The target is adenylyl-sulfate kinase from the Terrabacteria group.

Target sequence: MKGAPVIHIVGVCGSGKSTLARALIARGYQARQVSQEHSGVPDLWRWKRVPDALIFLDVSGEEARRRYPKLNLTDAYLLEERKRLAHARAHADCYILTDGLTPEEVARKALACLEKLGLKI

Starting nanobody, numbered sequentially along the chain: QVQLVESGGGSVQPGGSLRLSCVVSGYTSSIASTGWFRQVPGKGLEWVSGIFREDGATYYADSVKGRFTISQDNAKNTVYLQMNSLKPEDTAMYYCAAVAADEDGDYRIKYWGKGTQVTVSS

Predicted complex (target, then binder):
């Protein structure tokens, strides 16, 4: 069979990209986070490799600050990140607002979306 | 440069227990995660459980959560799957698999064991 599906994860700081990537990696997906929120390249998420699916993780500023108080995630800072994420948001195959969700719930939502896309391992 | 050898399979009655072992040899520091998949003949692979080497974080499929426990002994380069309260639907070939980074830094399953059979029947 072909290799496992290639999954790219994008989102603002505090949205849980690394945590979701680890959960998908453990399950055998070729998952990685892409630092789209820090890039001047509008579509960085597809430059090195076009993924089989793009997952966008979102979070409110209030929740991001609650999760990571030492990172000084001001609304102005997050607005700039969201601007860099605009192309990815428009092309995302899966969108997950993570407010109020545990990492397990986020992973479950991500896996459900991937299954609907025919990308279940 | 990495080899995975499973052991501990066998036949048990429903409600029984088995412990699978996966001995990892070679360049083990390259491994990010080790886990278990299973396959019933004529069906696809089903992910069962995984553990990250560095921090010991564990992950389970919903179908085994609460009954199976994955653990590791890094001094022995061994990953274990303790399987309790076994059911007939747990009957499968169990494969150990290891995730490592490729040349581009992307994590993927790079190594597979040959499998060990688990049979749960009356």
């Amino acid at each position: 069979m072909k290799g496992a599906p290639v999954i790219h994860i994008v989102g603002v700081c505090g949205s849980g990209k690394s945590t979701l990537a680890r959960a998908l990696i453990a399950r055998g997906y070729q998952a990685r986070q892409v630092s789209q929120e820090h890039s001047g390249v509008p579509d960085l998420w597809r430059w090195k490799r076009v993924p089989d699916a793009l997952i966008f993780l979102d979070v409110s500023g209030e929740e991001a600050r609650r999760r990571y108080p030492k990172l000084n995630l001001t609304d102005a800072y997050l607005l700039e990140e969201r601007k860099r994420l605009a192309h990815a948001r428009a092309h995302a195959d899966c969108y997950i607002l993570t407010d109020g969700l545990t990492p397990e719930e986020v992973a479950r939502k991500a896996l459900a979306c991937l299954e609907k896309l025919g990308l279940k391992i | 440069q990495v080899q995975l050898v499973e052991s501990g399979g066998g036949s048990v009655q429903p409600g029984g227990s088995l412990r699978l072992s996966c001995v990892v040899s070679g360049y083990t520091s390259s491994i990010a995660s080790t886990g278990w998949f299973r396959q019933v003949p004529g069906k696809g692979l089903e992910w069962v459980s995984g553990i990250f080497r560095e921090d010991g974080a564990t992950y389970y499929a919903d179908s085994v959560k609460g009954r199976f426990t994955i653990s590791q002994d890094n001094a022995k380069n061994t990953v274990y799957l303790q399987m309790n309260s076994l059911k007939p639907e747990d009957t499968a070939m169990y494969y150990c698999a290891a995730v490592a980074a490729d040349e581009d830094g992307d994590y993927r399953i790079k190594y597979w064991g040959k499998g060990t059979q688990v049979t749960v029947s009356s």

All structures and binding effects described here are computed predictions, and none is an experimental measurement.

The first variant combines Phe52Gly in CDR2 with Ile109Pro in CDR3, and predicted binding is far weaker. In the starting nanobody, Phe52 rests against the target's Arg22, Ile25 and Ala26, while Ile109 lies against its Gly28. The variant has no reliable docked pose. Glycine removes an aromatic surface and proline constrains the backbone, so either could be responsible. The starting design remains the incumbent.

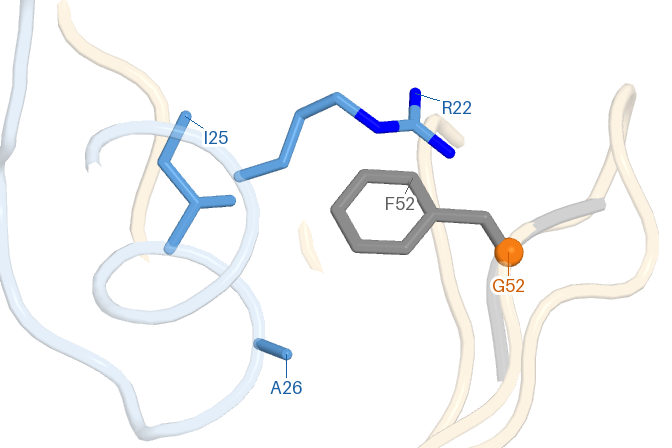
Phe52Gly laid onto the earlier pose beside target Arg22, Ile25 and Ala26, with the old side chain gray, the new residue orange and the target blue. Only one of the repeated predictions is pictured each time, with dashes for its possible hydrogen bonds; the text goes by what most predictions agree on, which may be fewer bonds.

Asp106Asn with Tyr107Phe, both in CDR3, is predicted to be harmless but brings no gain. Asp106 forms a salt bridge with the target's Arg32, whereas neutral asparagine only grazes Gln30, Arg32 and Arg49. Phenylalanine keeps the tyrosine's contact with target Ile25. Neither the charge nor the hydroxyl seems essential, though their effects could offset each other. The incumbent stays.

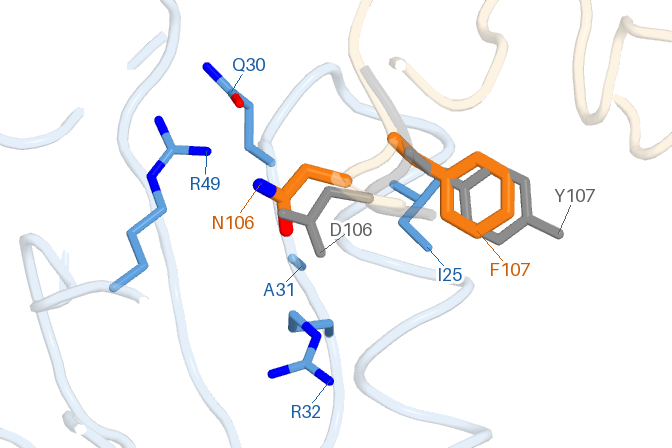
Asp106Asn and Tyr107Phe with target Ile25, Gln30, Arg32 and Arg49.

Ser33Leu in CDR1, together with Val99Thr in CDR3, outperforms the incumbent in silico. Serine hardly reaches the target's Ala26, but the longer, nonpolar leucine settles against it. Position 99 only brushes target Ile25 before and after. The gain comes even though Phe52 loses Ala26, Ile109 eases away from Gly28, and the binder's Arg108 approaches the similarly charged target Arg49. Leucine is the likelier contributor, although it is not tested alone. Both mutations are carried forward.

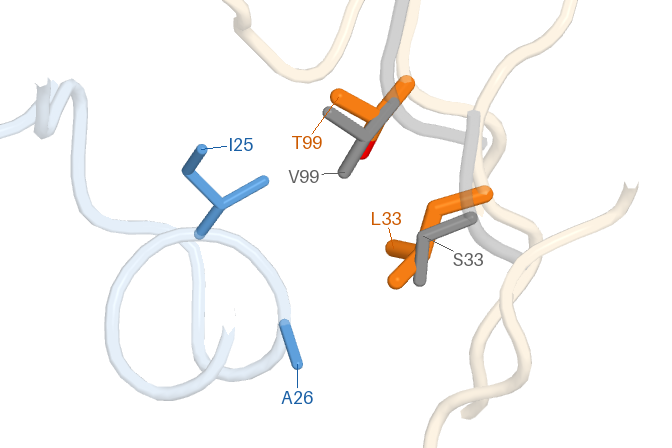
Ser33Leu and Val99Thr with target Ile25 and Ala26.

With Phe52Glu, the modelled interface deteriorates sharply. The ring's contacts with target Arg22 and Ile25 give way to no dependable pose. Glutamate might seem a natural partner for arginine, but it is probably a poor substitute for a flat surface lying against nonpolar atoms. Phe52 is kept.

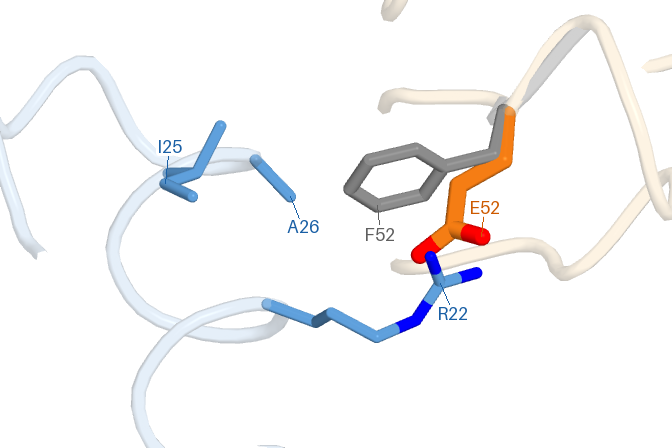
Phe52Glu laid onto the earlier pose beside target Arg22, Ile25 and Ala26.

Tyr107Leu is predicted to be helpful, and it joins the incumbent. Both side chains sit against the target's Ile25, so the contacts alone do not explain the gain. A compact, branched hydrocarbon may fit that isoleucine more comfortably than a ring does.

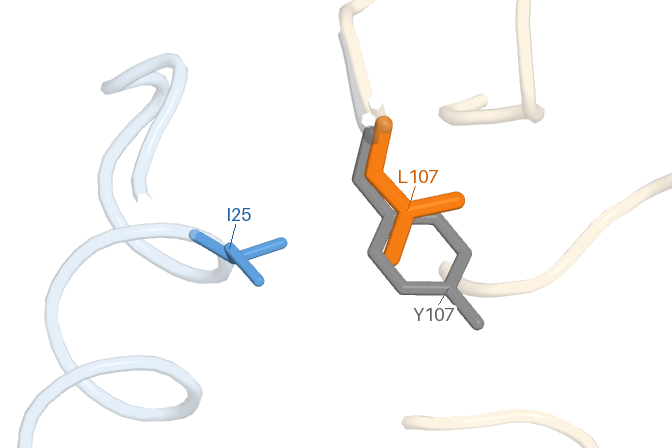
Tyr107Leu next to target Ile25.

Pairing Phe52Trp with Asp106Thr makes predicted binding weaker. Tryptophan preserves the packing against target Arg22 and Ile25 and adds a hydrogen bond to the Arg22 backbone. In the incumbent, Asp106 lies against target Gln30 and forms salt bridges with Arg32 and Arg49; threonine retains only Gln30. The backbone hydrogen bond between binder Asp104 and target Lys48 also disappears. These CDR3 losses may outweigh anything tryptophan offers, and neither mutation is adopted.

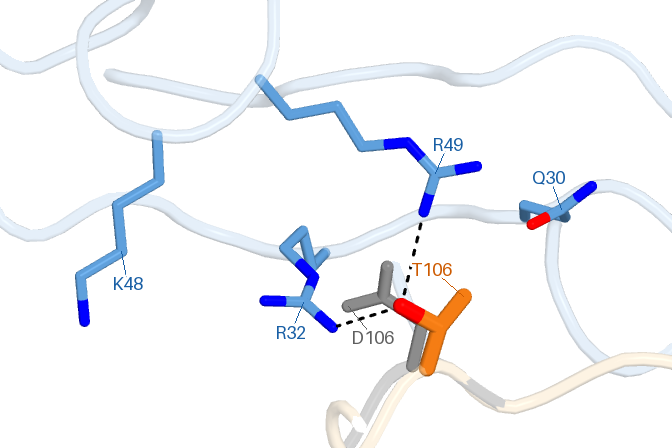
Asp106Thr with target Gln30, Arg32, Lys48 and Arg49.

Asp55Arg in CDR2 plus Thr99Lys underperforms badly in silico. Asp55 makes a salt bridge with the target's Arg22, and Thr99 sits at the edge of Ile25. After the changes, no convincing pose emerges. Arginine would turn an attraction into a repulsion, and lysine adds further positive charge near an arginine-rich surface. Their effects cannot be separated, and both are discarded.

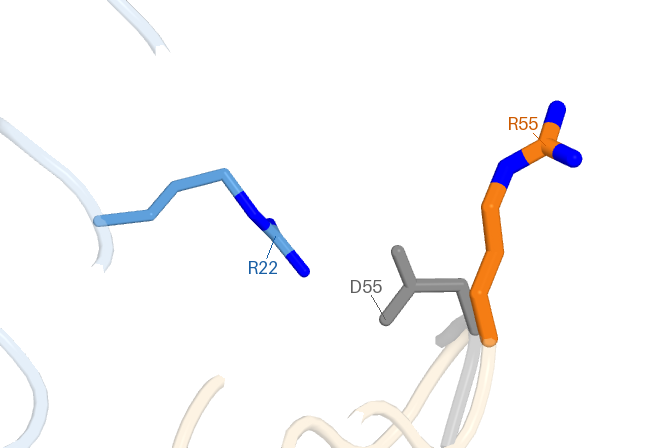
Asp55Arg laid onto the earlier pose beside target Arg22.

Predicted binding is also much weaker for Phe52Arg with Asp106Glu. The variant cannot be placed reliably, so neither the packing at 52 nor the salt bridges at 106 can be followed. Arginine would bring a positive charge next to target Arg22, which looks more disruptive than lengthening an acid, but the pair does not prove this. The incumbent is unchanged.

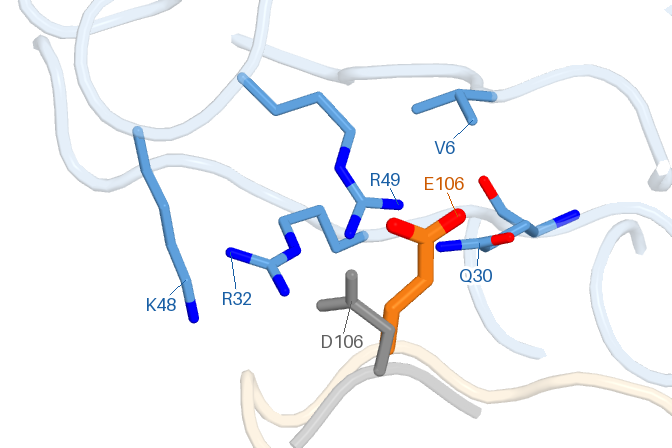
Asp106Glu laid onto the earlier pose near target Val6, Gln30, Arg32, Lys48 and Arg49.

The combination of Leu33Ile and Asp106Leu is predicted to be very harmful. Isoleucine contacts target Ile25 in place of Ala26, and binder Phe52 loses its own hold on Ile25. Leu106 lies against target Gln30 and Arg32 but cannot form salt bridges, and the Asp104 bond to target Lys48 is lost. Branching closer to the backbone at 33 may disturb neighboring packing, while leucine at 106 offers no polar contact in exchange for the charge. Both are rejected.

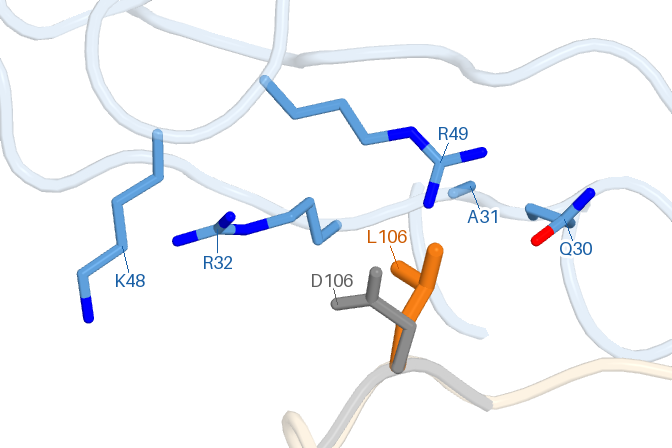
Asp106Leu with target Gln30, Arg32, Lys48 and Arg49.

Leu107Phe causes the modelled interface to deteriorate, so leucine stays. The ring still meets target Ile25, but neighboring Asp106 no longer rests on target Gln30. Leucine has now bettered both tyrosine and phenylalanine in single-mutation comparisons, suggesting that shape matters more here than sheer hydrophobic bulk.

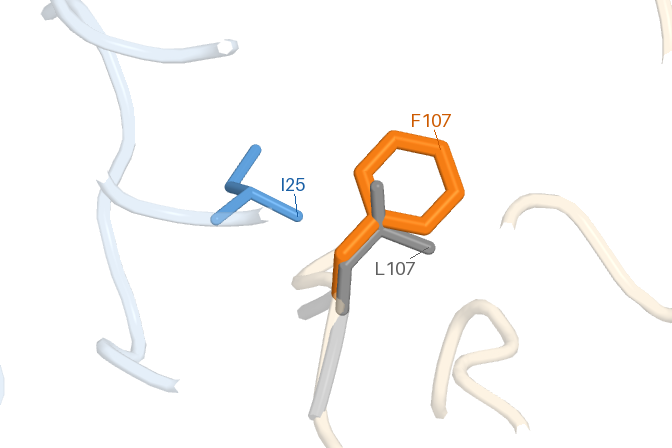
Leu107Phe next to target Ile25.

For Phe52Asp, predicted binding is far weaker. As with glutamate, the ring's packing against target Arg22 and Ile25 is given up and no trustworthy pose results. Both acids have now been tried alone, which suggests that a nearby arginine is not reason enough to put a negative charge here. The incumbent holds.

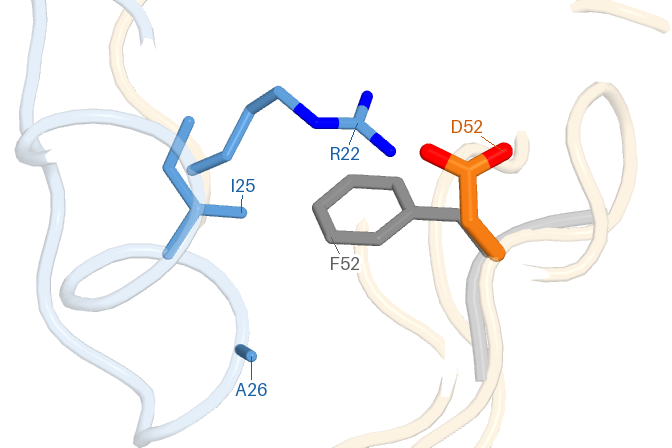
Phe52Asp laid onto the earlier pose beside target Arg22, Ile25 and Ala26.

Leu33Ser with Ile109Leu underperforms by a wide margin in silico. Serine only skims target Ile25 and Ala26, giving up leucine's closer fit on Ala26. Leu109 sits more firmly on target Gly28 than isoleucine does, and Phe52 regains Ala26, but the Asp104 bond to target Lys48 breaks. The result is consistent with a useful role for Leu33, although position 109 may share the blame. Neither mutation is kept.

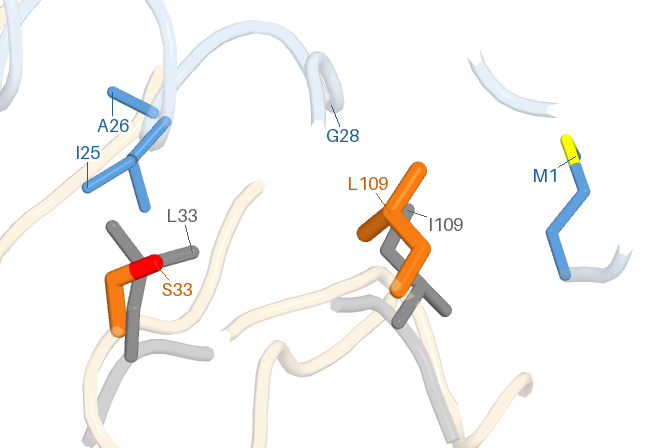
Leu33Ser and Ile109Leu with target Met1, Ile25, Ala26 and Gly28.

The modelled interface deteriorates severely with Phe52Tyr and Tyr59Asp, both in CDR2. Tyr52 stays against target Arg22 and hydrogen bonds to its backbone, while leaving Ile25, which binder Leu33 now contacts. Asp59 gains a salt bridge with target Arg27 but abandons the tyrosine's packing on Ala23 and Ala26. An exposed ion pair may be poor compensation for uncovering these small nonpolar side chains. The pair is set aside.

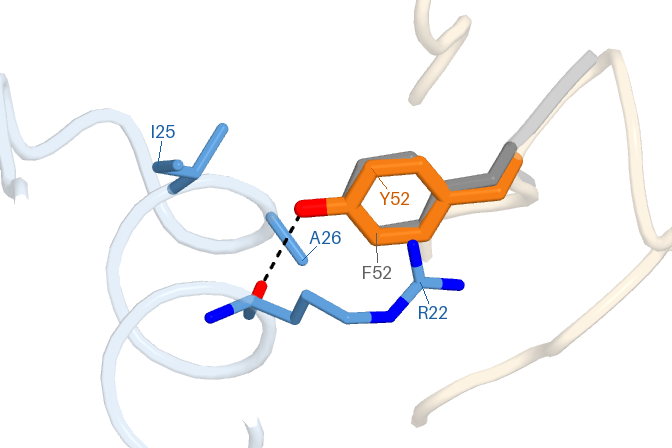
Phe52Tyr with target Arg22, Ile25 and Ala26.

On its own, Tyr59Lys is predicted to be strongly harmful. Where tyrosine covers target Ala23 and Ala26, lysine yields no credible pose. With both charges faring poorly at 59, the simplest inference is that this part of the helix favors a broad, uncharged side chain. Tyr59 remains.

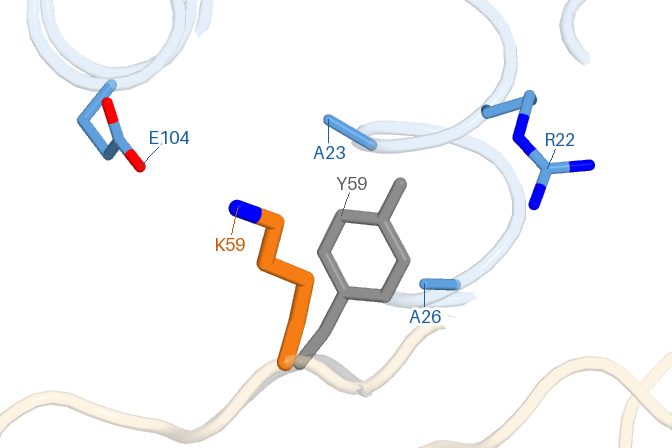
Tyr59Lys laid onto the earlier pose near target Arg22, Ala23, Ala26 and Glu104.

Phe52Tyr with Asp106Tyr gives stronger predicted binding and becomes the incumbent. Tyr52 again trades contact with target Ile25 for a hydrogen bond to the Arg22 backbone. Tyr106 gives up the salt bridges but spreads across Val6, Gln30 and Arg32 on the target's strands and hydrogen bonds to His8. The binder's Gly105 backbone gains a hydrogen bond to Arg32, and its Arg108 gains one to Gln30, while the Asp104 bond to Lys48 is lost.

Tyrosine's combination of a broad ring and a polar tip may supply what threonine and leucine lack at 106, though neither mutation is tested alone. The result also points to Tyr59Asp as the likely problem in the earlier Phe52Tyr variant.

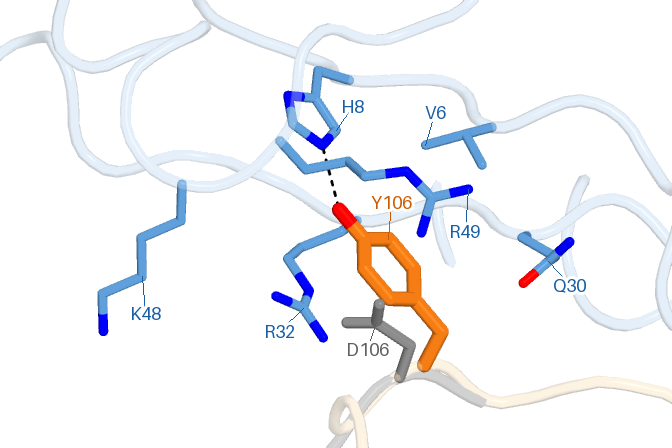
Asp106Tyr with target Val6, His8, Gln30, Arg32, Lys48 and Arg49.

This variant is the best overall, carrying Ser33Leu, Phe52Tyr, Val99Thr, Asp106Tyr and Tyr107Leu. Its interface is modelled with confidence, and its predicted binding is far stronger than that of the starting nanobody.

Final sequence: QVQLVESGGGSVQPGGSLRLSCVVSGYTSSIALTGWFRQVPGKGLEWVSGIYREDGATYYADSVKGRFTISQDNAKNTVYLQMNSLKPEDTAMYYCAATAADEDGYLRIKYWGKGTQVTVSS

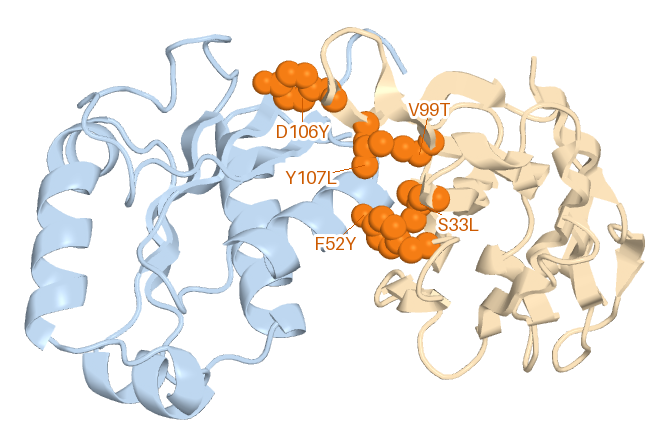
The final complex, with the target pale blue, the binder pale orange and side chains that differ from the start shown as orange spheres.

The predictions favor a binder that covers the target's helix from Arg22 to Arg27 with nonpolar and aromatic side chains. That means leucine at binder positions 33 and 107 around Ile25 and Ala26, phenylalanine or tyrosine at 52 against Arg22, and tyrosine at 59 over Ala23 and Ala26. Framework Trp47, never varied, lies against Ala26 and Arg27 and hydrogen bonds to the Ala26 backbone. Salt bridges persist from binder Asp55 to target Arg22 and from binder Asp62 to target Arg108. On the neighboring strands, the best design uses tyrosine at 106 to combine packing with a hydrogen bond to His8, supported by polar contacts from binder Gly105 and Arg108.

The predictions disfavor charged residues at 52 or 59 and an aromatic ring at 107. Less certainly, because the evidence comes from paired mutations, they also argue against glycine at 52, serine or isoleucine at 33, reversing the charge at 55, and threonine or leucine at 106. Although this surface is rich in arginine, the modelled gains come with well-fitted, uncharged side chains.